Interviewer: The target is a bacterial GIY-YIG nuclease family protein, or possibly one domain of it. Its sequence is: MDRKEMIRQYKETPRPAGVFVVRHRPSGRSLLGSSPDAPAMLNRIRAQLRMRGHPNKELQRDWNGGGADQFDFEVVDLLDEFEGPDLDVAAELEELEAVWREELGVEGAASY

The starting design is a helical minibinder: SELEEVKKLVEEFEKEGDVEKLREAIRIIKRMSAINPKYRKLRIVAERVYKYYRKGEKNEKLKMFLKKLKELINQ

Co-folded model of the target and the binder:
């Protein structure tokens, strides 16, 4: 199998685009976001926190002080499966994220 | 109007549990959102109601999205 066929198969496989949350149980604060690959983004955030390199300094501070055991990492919703170039995945994620941000109350003091 | 028809179908879905009424409402909403992007949120929420309805009754996500759907269609 040539390299072009392998790349084509990889690109045609749907990714789990969706909304995720990183929840700090003691403070009640959460980081809510969305990604074209929500599980991968959560793994990236966890790795950044372990390396003390996450860009949200308040989240990093809480992680450094309390450790991983105080945090929940969750994919809260996924977009439906998509194919084709007409779907605006970014716009879909933005709207879905906004709905979840409102429903979970991840705003102001409750948000990182 | 199409929104009034959607309202009626959603009410019938809630009252009778007839999933075909929800599917018809979604079909109308898809047409609305294809013409006017302001209905994108309405479509996304309606599709979530169907998604979580299929996964099982009394799903907390179903309750959340159904409440949101009713808010959007009554604005």
């Amino acid at each position: 199998m040539d390299r072009k066929e392998m790349i084509r198969q990889y690109k045609e496989t749907p990714r789990p685009a969706g909304v995720f949350v990183v929840r700090h149980r003691p403070s009640g604060r959460s980081l809510l976001g969305s990604s074209p690959d929500a599980p991968a983004m959560l793994n990236r955030i966890r790795a950044q926190l372990r390396m003390r390199g996450h860009p949200n300094k308040e989240l990093q501070r809480d992680w450094n002080g309390g450790g991983a055991d105080q945090f929940d990492f969750e994919v809260v919703d996924l977009l439906d499966e998509f194919e084709g170039p007409d779907l605006d995945v970014a716009a879909e994620l933005e709207e879905l994220e906004a709905v979840w941000r409102e429903e979970l109350g991840v705003e102001g003091a409750a948000s990182y | 109007s199409e929104l009034e028809e959607v309202k009626k179908l959603v009410e019938e879905f809630e009252k009778e549990g007839d999933v075909e009424k929800l599917r018809e409402a979604i079909r109308i909403i898809k047409r609305m959102s294809a013409i006017n992007p302001k209905y994108r949120k309405l479509r996304i929420v309606a599709e979530r109601v169907y998604k979580y309805y299929r996964k099982g009754e009394k799903n907390e996500k179903l309750k959340m999205f159904l409440k949101k759907l009713k808010e959007l269609i009554n604005q």

Where does it sit?

Designer: On an acidic surface formed by a strand, a loop and a helix bearing the hydrophobic L96, V99 and W100. Residues we name from 76 upward are the target's, and lower numbers are the binder's. All structures, and all verdicts on binding, are computed rather than measured.

Interviewer: R48, on the binder's third helix, forms salt bridges with D77 and D80, hydrogen-bonds to the L78 backbone and rests on L96. Claim: the R48->V mutant and the starting design bind about equally. True or false?

Designer: False; predicted binding is far worse. Valine only grazes D77 and L96, and R40 loses its salt bridge to E92. This short side chain probably can neither reach the polar partners nor fill the space.

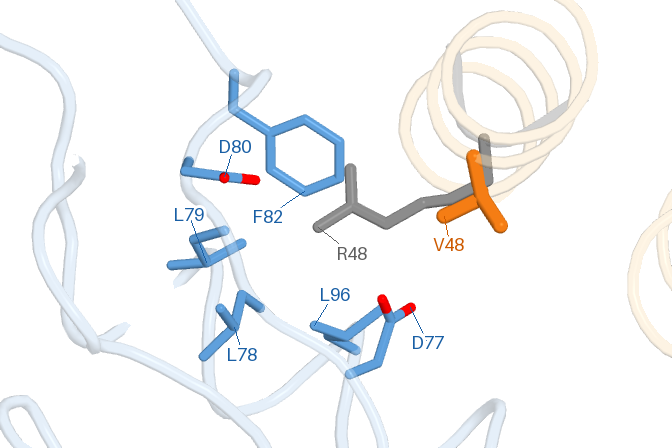
R48->V near D77, L78, D80 and L96, with the old side chain gray, the new one orange and target residues blue. The close-ups each come from a single predicted structure, whose polar contacts are dashed; the text follows the consensus of the predictions, so the two can differ.

Interviewer: Would R48->Q, replacing that same well-connected arginine, help or hurt?

Designer: Neither, really, in the prediction, so the baseline stays. Glutamine hydrogen-bonds to D77 and the backbones of L78 and D80, apparently making up for the lost charge.

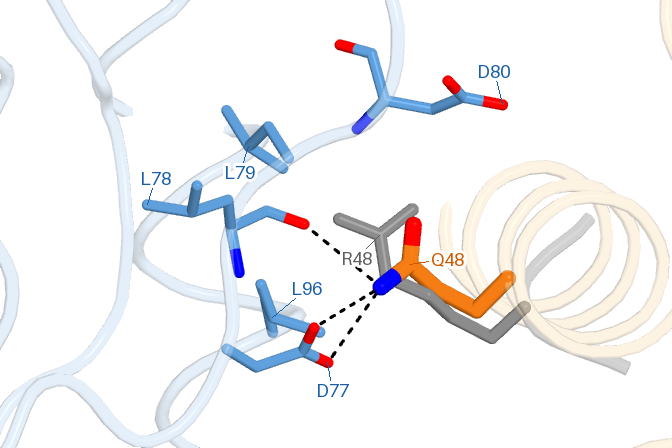
R48->Q with target residues D77, L78, D80 and L96.

Interviewer: Any binding benefit from R48->L at that position?

Designer: No predicted benefit, no harm, and we keep arginine. Leucine retains only the L96 contact, while K51 picks up a salt bridge to D80. Reaching farther than valine may let it compensate through packing.

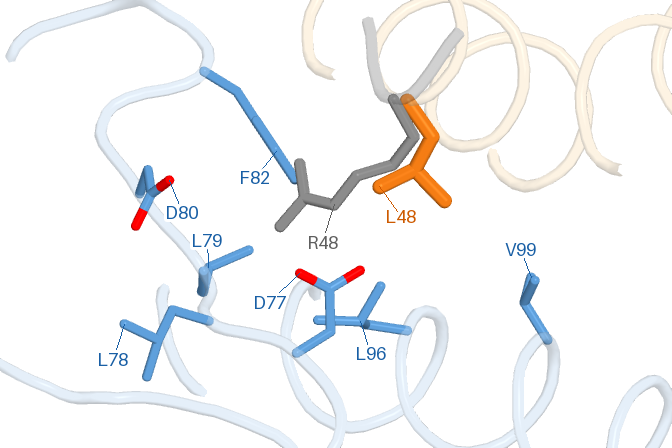
R48->L with target residues D77, D80, L96 and V99.

Interviewer: R40, on the same helix, pairs with E92 and leans on E95. Claim: R40->N leaves binding about the same. True or false?

Designer: True, as modelled, and the baseline is unchanged. Asparagine hardly reaches E95 and the salt bridge goes. That bridge may be expendable because R43 also pairs with E92.

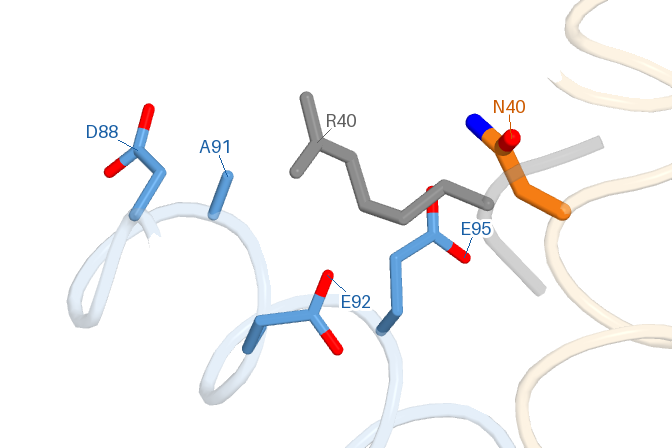
R40->N with target residues E92 and E95.

Interviewer: F65, on the fourth helix, lies against L96 and W100. Would F65->Y help or hurt?

Designer: It's predicted to help, and becomes the baseline. Tyrosine keeps both contacts and adds hydrogen bonds to D77 and W100, although K51 lets go of D77 and L78. The hydroxyl seems to suit a spot where hydrophobic surface meets polar groups.

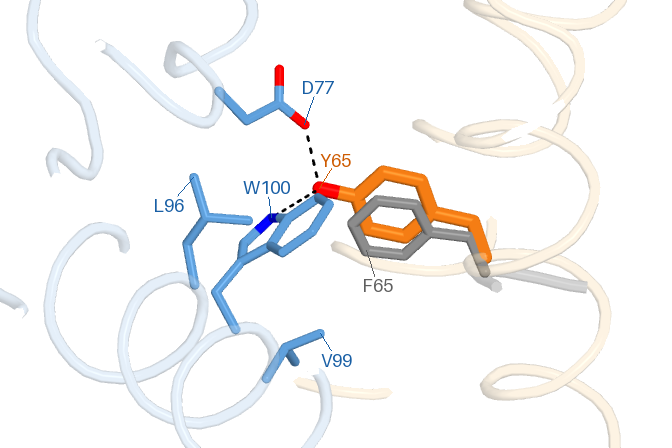
F65->Y with target residues D77, L96 and W100.

Interviewer: With Y65 present, R48 contacts D77, the L78 backbone and L96. Any benefit from R48->Q now?

Designer: Yes, a predicted benefit, and we carry it forward. Glutamine keeps all three partners, hydrogen-bonding to D77, and I44 gains contact with L96. Perhaps a smaller, neutral group fits better once Y65 also engages D77. A substitution's effect can depend on its neighbors.

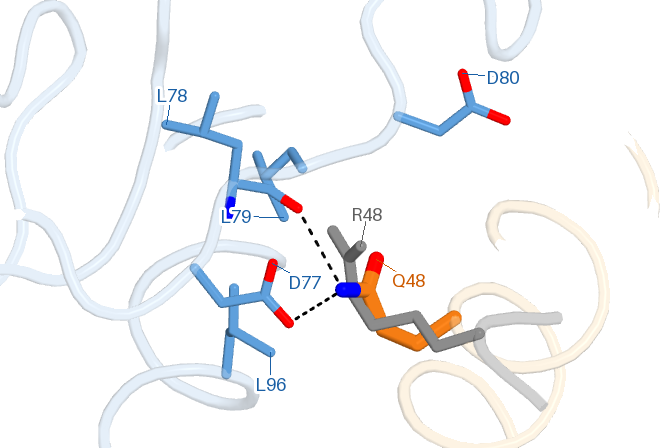
R48->Q with target residues D77, L78 and L96.

Interviewer: I44, on the third helix, sits against E92, E95 and L96. Claim: the I44->V mutant and the baseline bind about equally. True or false?

Designer: True, by the prediction, so isoleucine stays. Valine touches the same residues, which suggests the extra carbon contributes little.

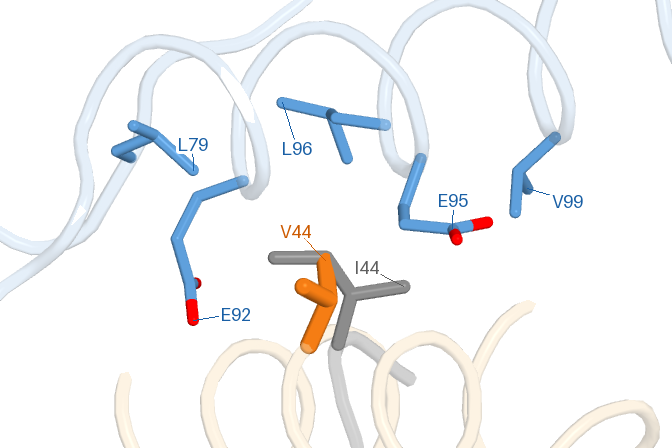
I44->V with target residues E92, E95 and L96.

Interviewer: R54, on the third helix, pairs with D80. K61, on the fourth, hydrogen-bonds to the V76 backbone and lies on W100. Would R54->Q with K61->I help or hurt?

Designer: Hurt, badly, in the prediction, so neither is kept. Glutamine finds no lasting partner, and isoleucine keeps W100 but cannot make the hydrogen bond. Either lost polar link could be responsible.

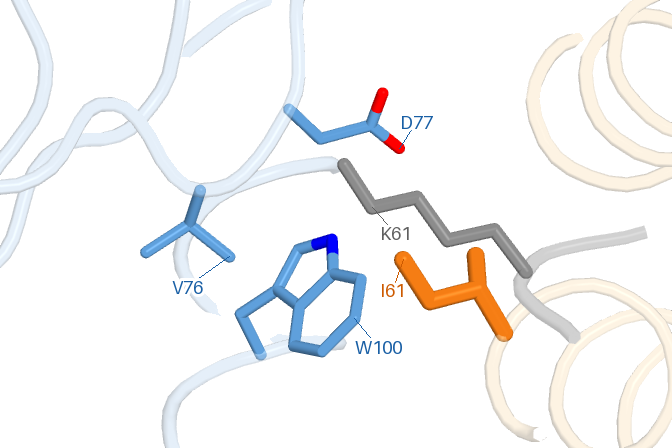
K61->I with target residues V76, D77 and W100.

Interviewer: K30, on the second helix, pairs with E83, as R54 does with D80. Any benefit from K30->Y with R54->S?

Designer: None. The pair is a predicted liability and is dropped. Tyrosine settles against P85 and D86, while serine has no stable contact. Giving up positive charge beside an acidic loop is a plausible cost, though we can't apportion it.

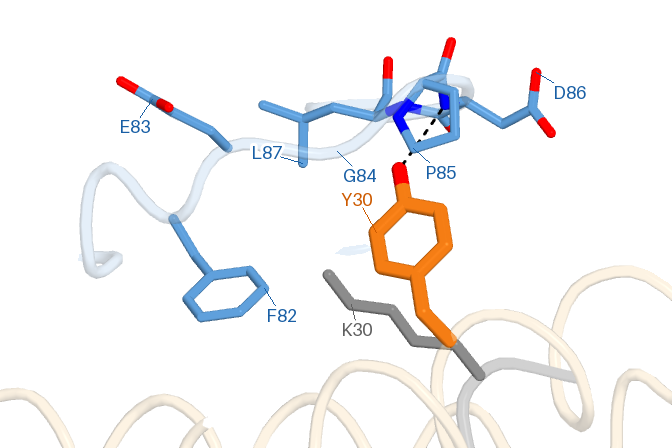
K30->Y with target residues E83, P85 and D86.

Interviewer: R43, on the third helix, forms a salt bridge with E92, and R54 still has D80. Claim: R43->H with R54->H preserves binding. True or false?

Designer: False; the mutant is predicted to bind worse, and both arginines stay. H43 just brushes E92, and H54 holds nothing consistently. Histidine is shorter and mostly uncharged, so it likely replaces either bridge poorly.

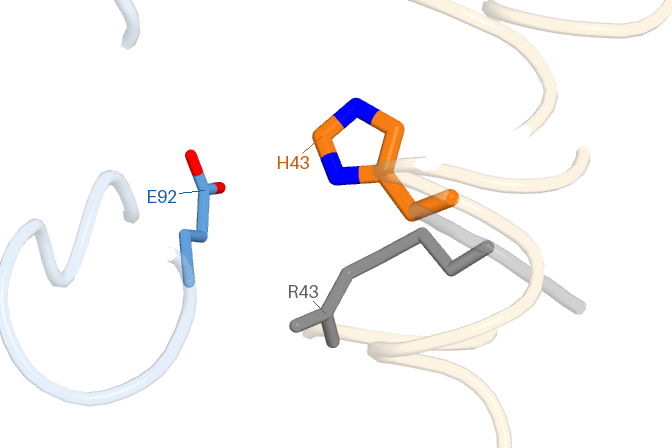
R43->H with target residue E92.

Interviewer: Also on the third helix, K41 touches V99 and pairs with E102, while E47 lies near E83 and E92. Would K41->I with E47->K help or hurt?

Designer: Help, the prediction says, and both enter the baseline. I41 lies against E95 and V99. K47 forms salt bridges with D86 and E92 and rests on F82, while R23 and I26 of the second helix also gain contact with F82. Turning repulsion into attraction is a likely reason, but this mutant alone can't separate the substitutions.

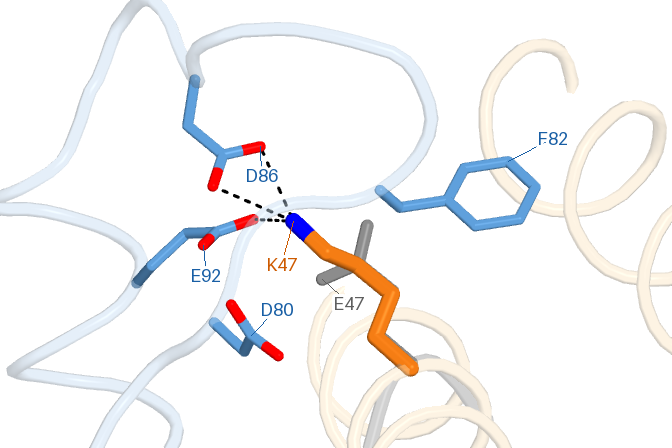
E47->K with target residues F82, D86 and E92.

Interviewer: I44 still contacts E92, E95 and L96. Any benefit from I44->V on this baseline?

Designer: No benefit and no harm is predicted, so I44 remains. Valine again keeps the same partners, suggesting that either branched hydrophobic residue will do.

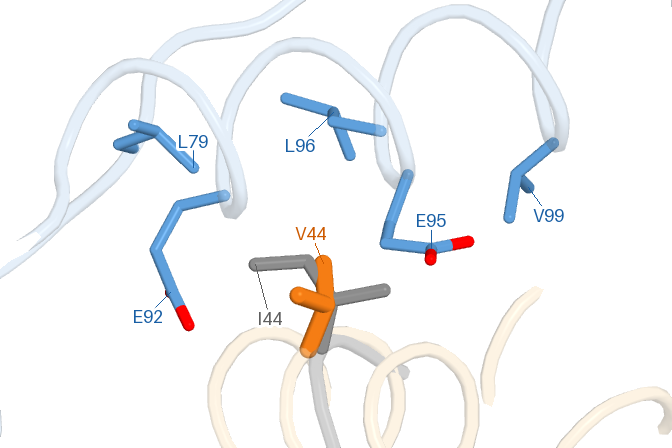
I44->V with target residues E92, E95 and L96.

Interviewer: Claim: R54->W alone, replacing the arginine paired with D80, leaves binding about equal. True or false?

Designer: False; computed binding is worse, and arginine stays. Tryptophan makes no persistent contact, and R23 and I26 lose their hold on the loop. This isolates position 54 and suggests its salt bridge matters, which fits the earlier mutants lacking it.

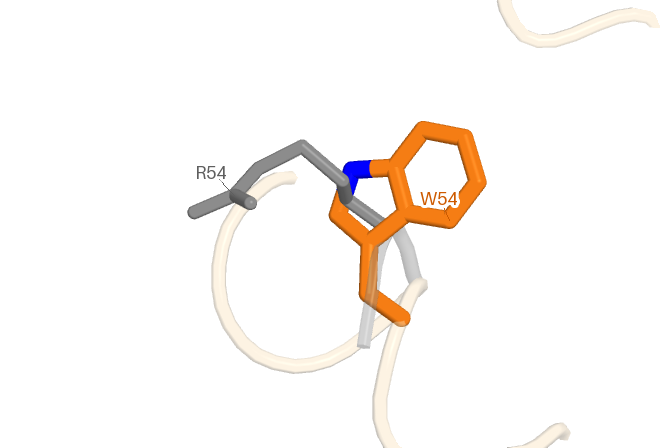
R54->W, with the old binder laid onto the new pose and no target residue close enough to be drawn.

Interviewer: R27, on the second helix, touches F82 and pairs with E83. Would R27->D help or hurt?

Designer: Neither, really, as modelled, and the baseline stands. Aspartate makes no steady contact, and R23, I26 and K30 all come away from F82. The contacts don't explain that tolerance; perhaps this edge of the interface contributes little.

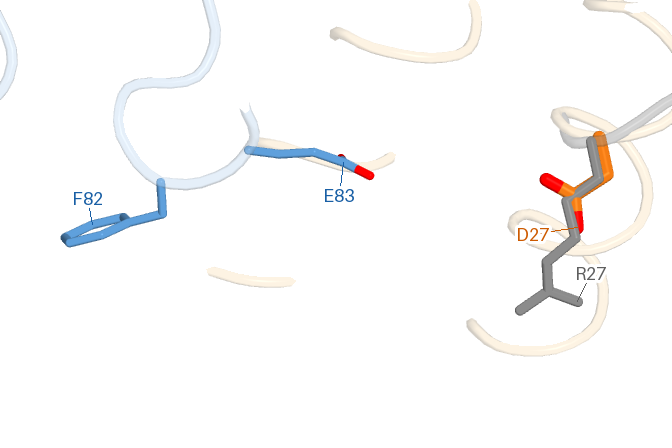
R27->D with target residues F82 and E83.

Interviewer: I41 lies against E95 and V99. Any benefit from I41->R?

Designer: No predicted gain or loss, so I41 stays. Arginine keeps V99 and forms salt bridges with E95 and E102, while R43 loses its bridge to E95. The position appears to accept either hydrophobic or basic side chains.

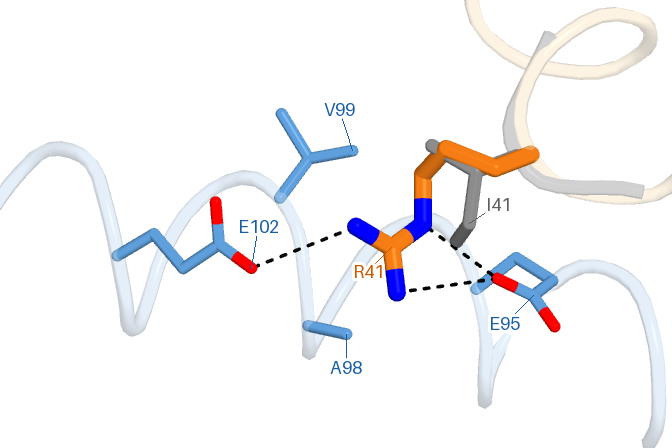
I41->R with target residues E95, V99 and E102.

Interviewer: R23 touches F82 and pairs with E83. Q48 hydrogen-bonds to D77 and the L78 backbone and rests on L96. Claim: R23->H with Q48->L binds about as well as the baseline. True or false?

Designer: False; it's predicted to bind far worse, and is set aside. Histidine has no regular partner, leucine only skims D77 and L96, and R27 loses F82 and E83. Leucine was tolerated in the starting design, where it packed against L96, so the cause could be its poorer fit here, the loss of R23, or both.

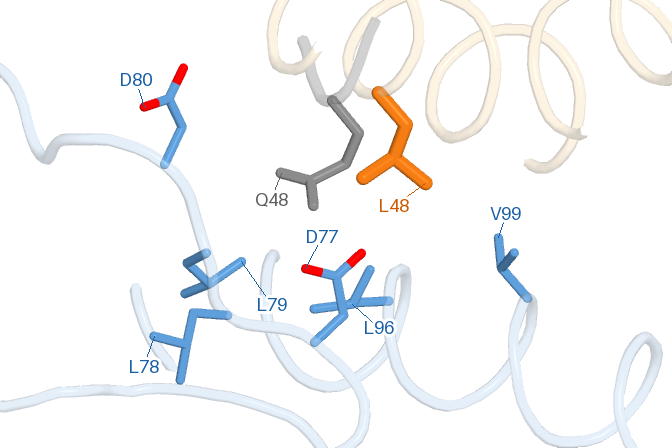
Q48->L with target residues D77, L78 and L96.

Interviewer: K47 rests on F82 and pairs with D86 and E92. Would K47->E help or hurt?

Designer: Hurt, and by a large predicted margin, so lysine stays. Glutamate scarcely meets D80 and F82, both bridges vanish, and R23 and I26 leave the loop. An acid is probably repelled here. Since I41 is still present, this points to K47 as the main source of their joint gain.

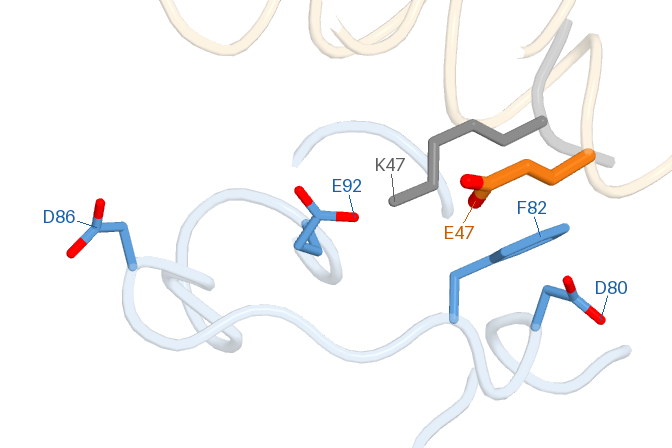
K47->E with target residues D80, F82, D86 and E92.

Interviewer: Which design comes out best overall?

Designer: The one carrying K41->I, E47->K, R48->Q and F65->Y. It has a confidently modelled interface and is predicted to bind far better than the start. Its sequence is: SELEEVKKLVEEFEKEGDVEKLREAIRIIKRMSAINPKYRILRIVAKQVYKYYRKGEKNEKLKMYLKKLKELINQ

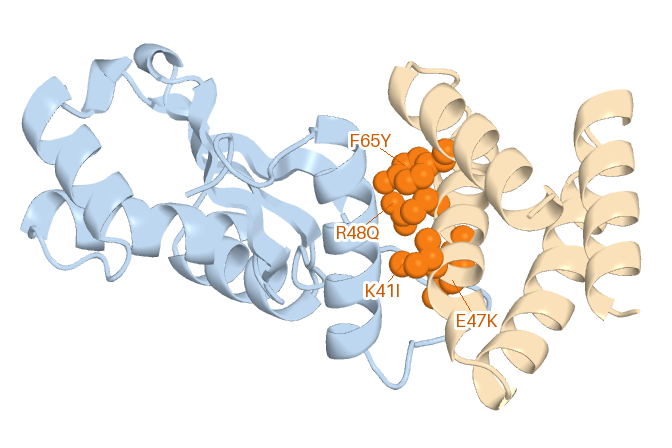
The whole final complex, with the target pale blue, the binder pale orange and side chains that differ from the start as orange spheres.

Interviewer: So what does this target want from a binder?

Designer: The predictions favor positive charge in particular places: lysine at 47 between D86 and E92, and arginine at 54 facing D80. They favor tyrosine at 65, packing against L96 and W100 while hydrogen-bonding to D77 and W100, and alongside it glutamine at 48 to engage D77 and the L78 backbone. Isoleucine or valine serves at 44, and isoleucine or arginine at 41.

Positions 27 and 40 look forgiving. R23, K30, R43 and K61 change only in paired substitutions that are predicted to weaken binding, so keeping them is prudent, though their individual worth is unresolved. The predictions argue against an acid at 47, a short side chain like valine at 48, and replacements at 54 that give up the salt bridge to D80.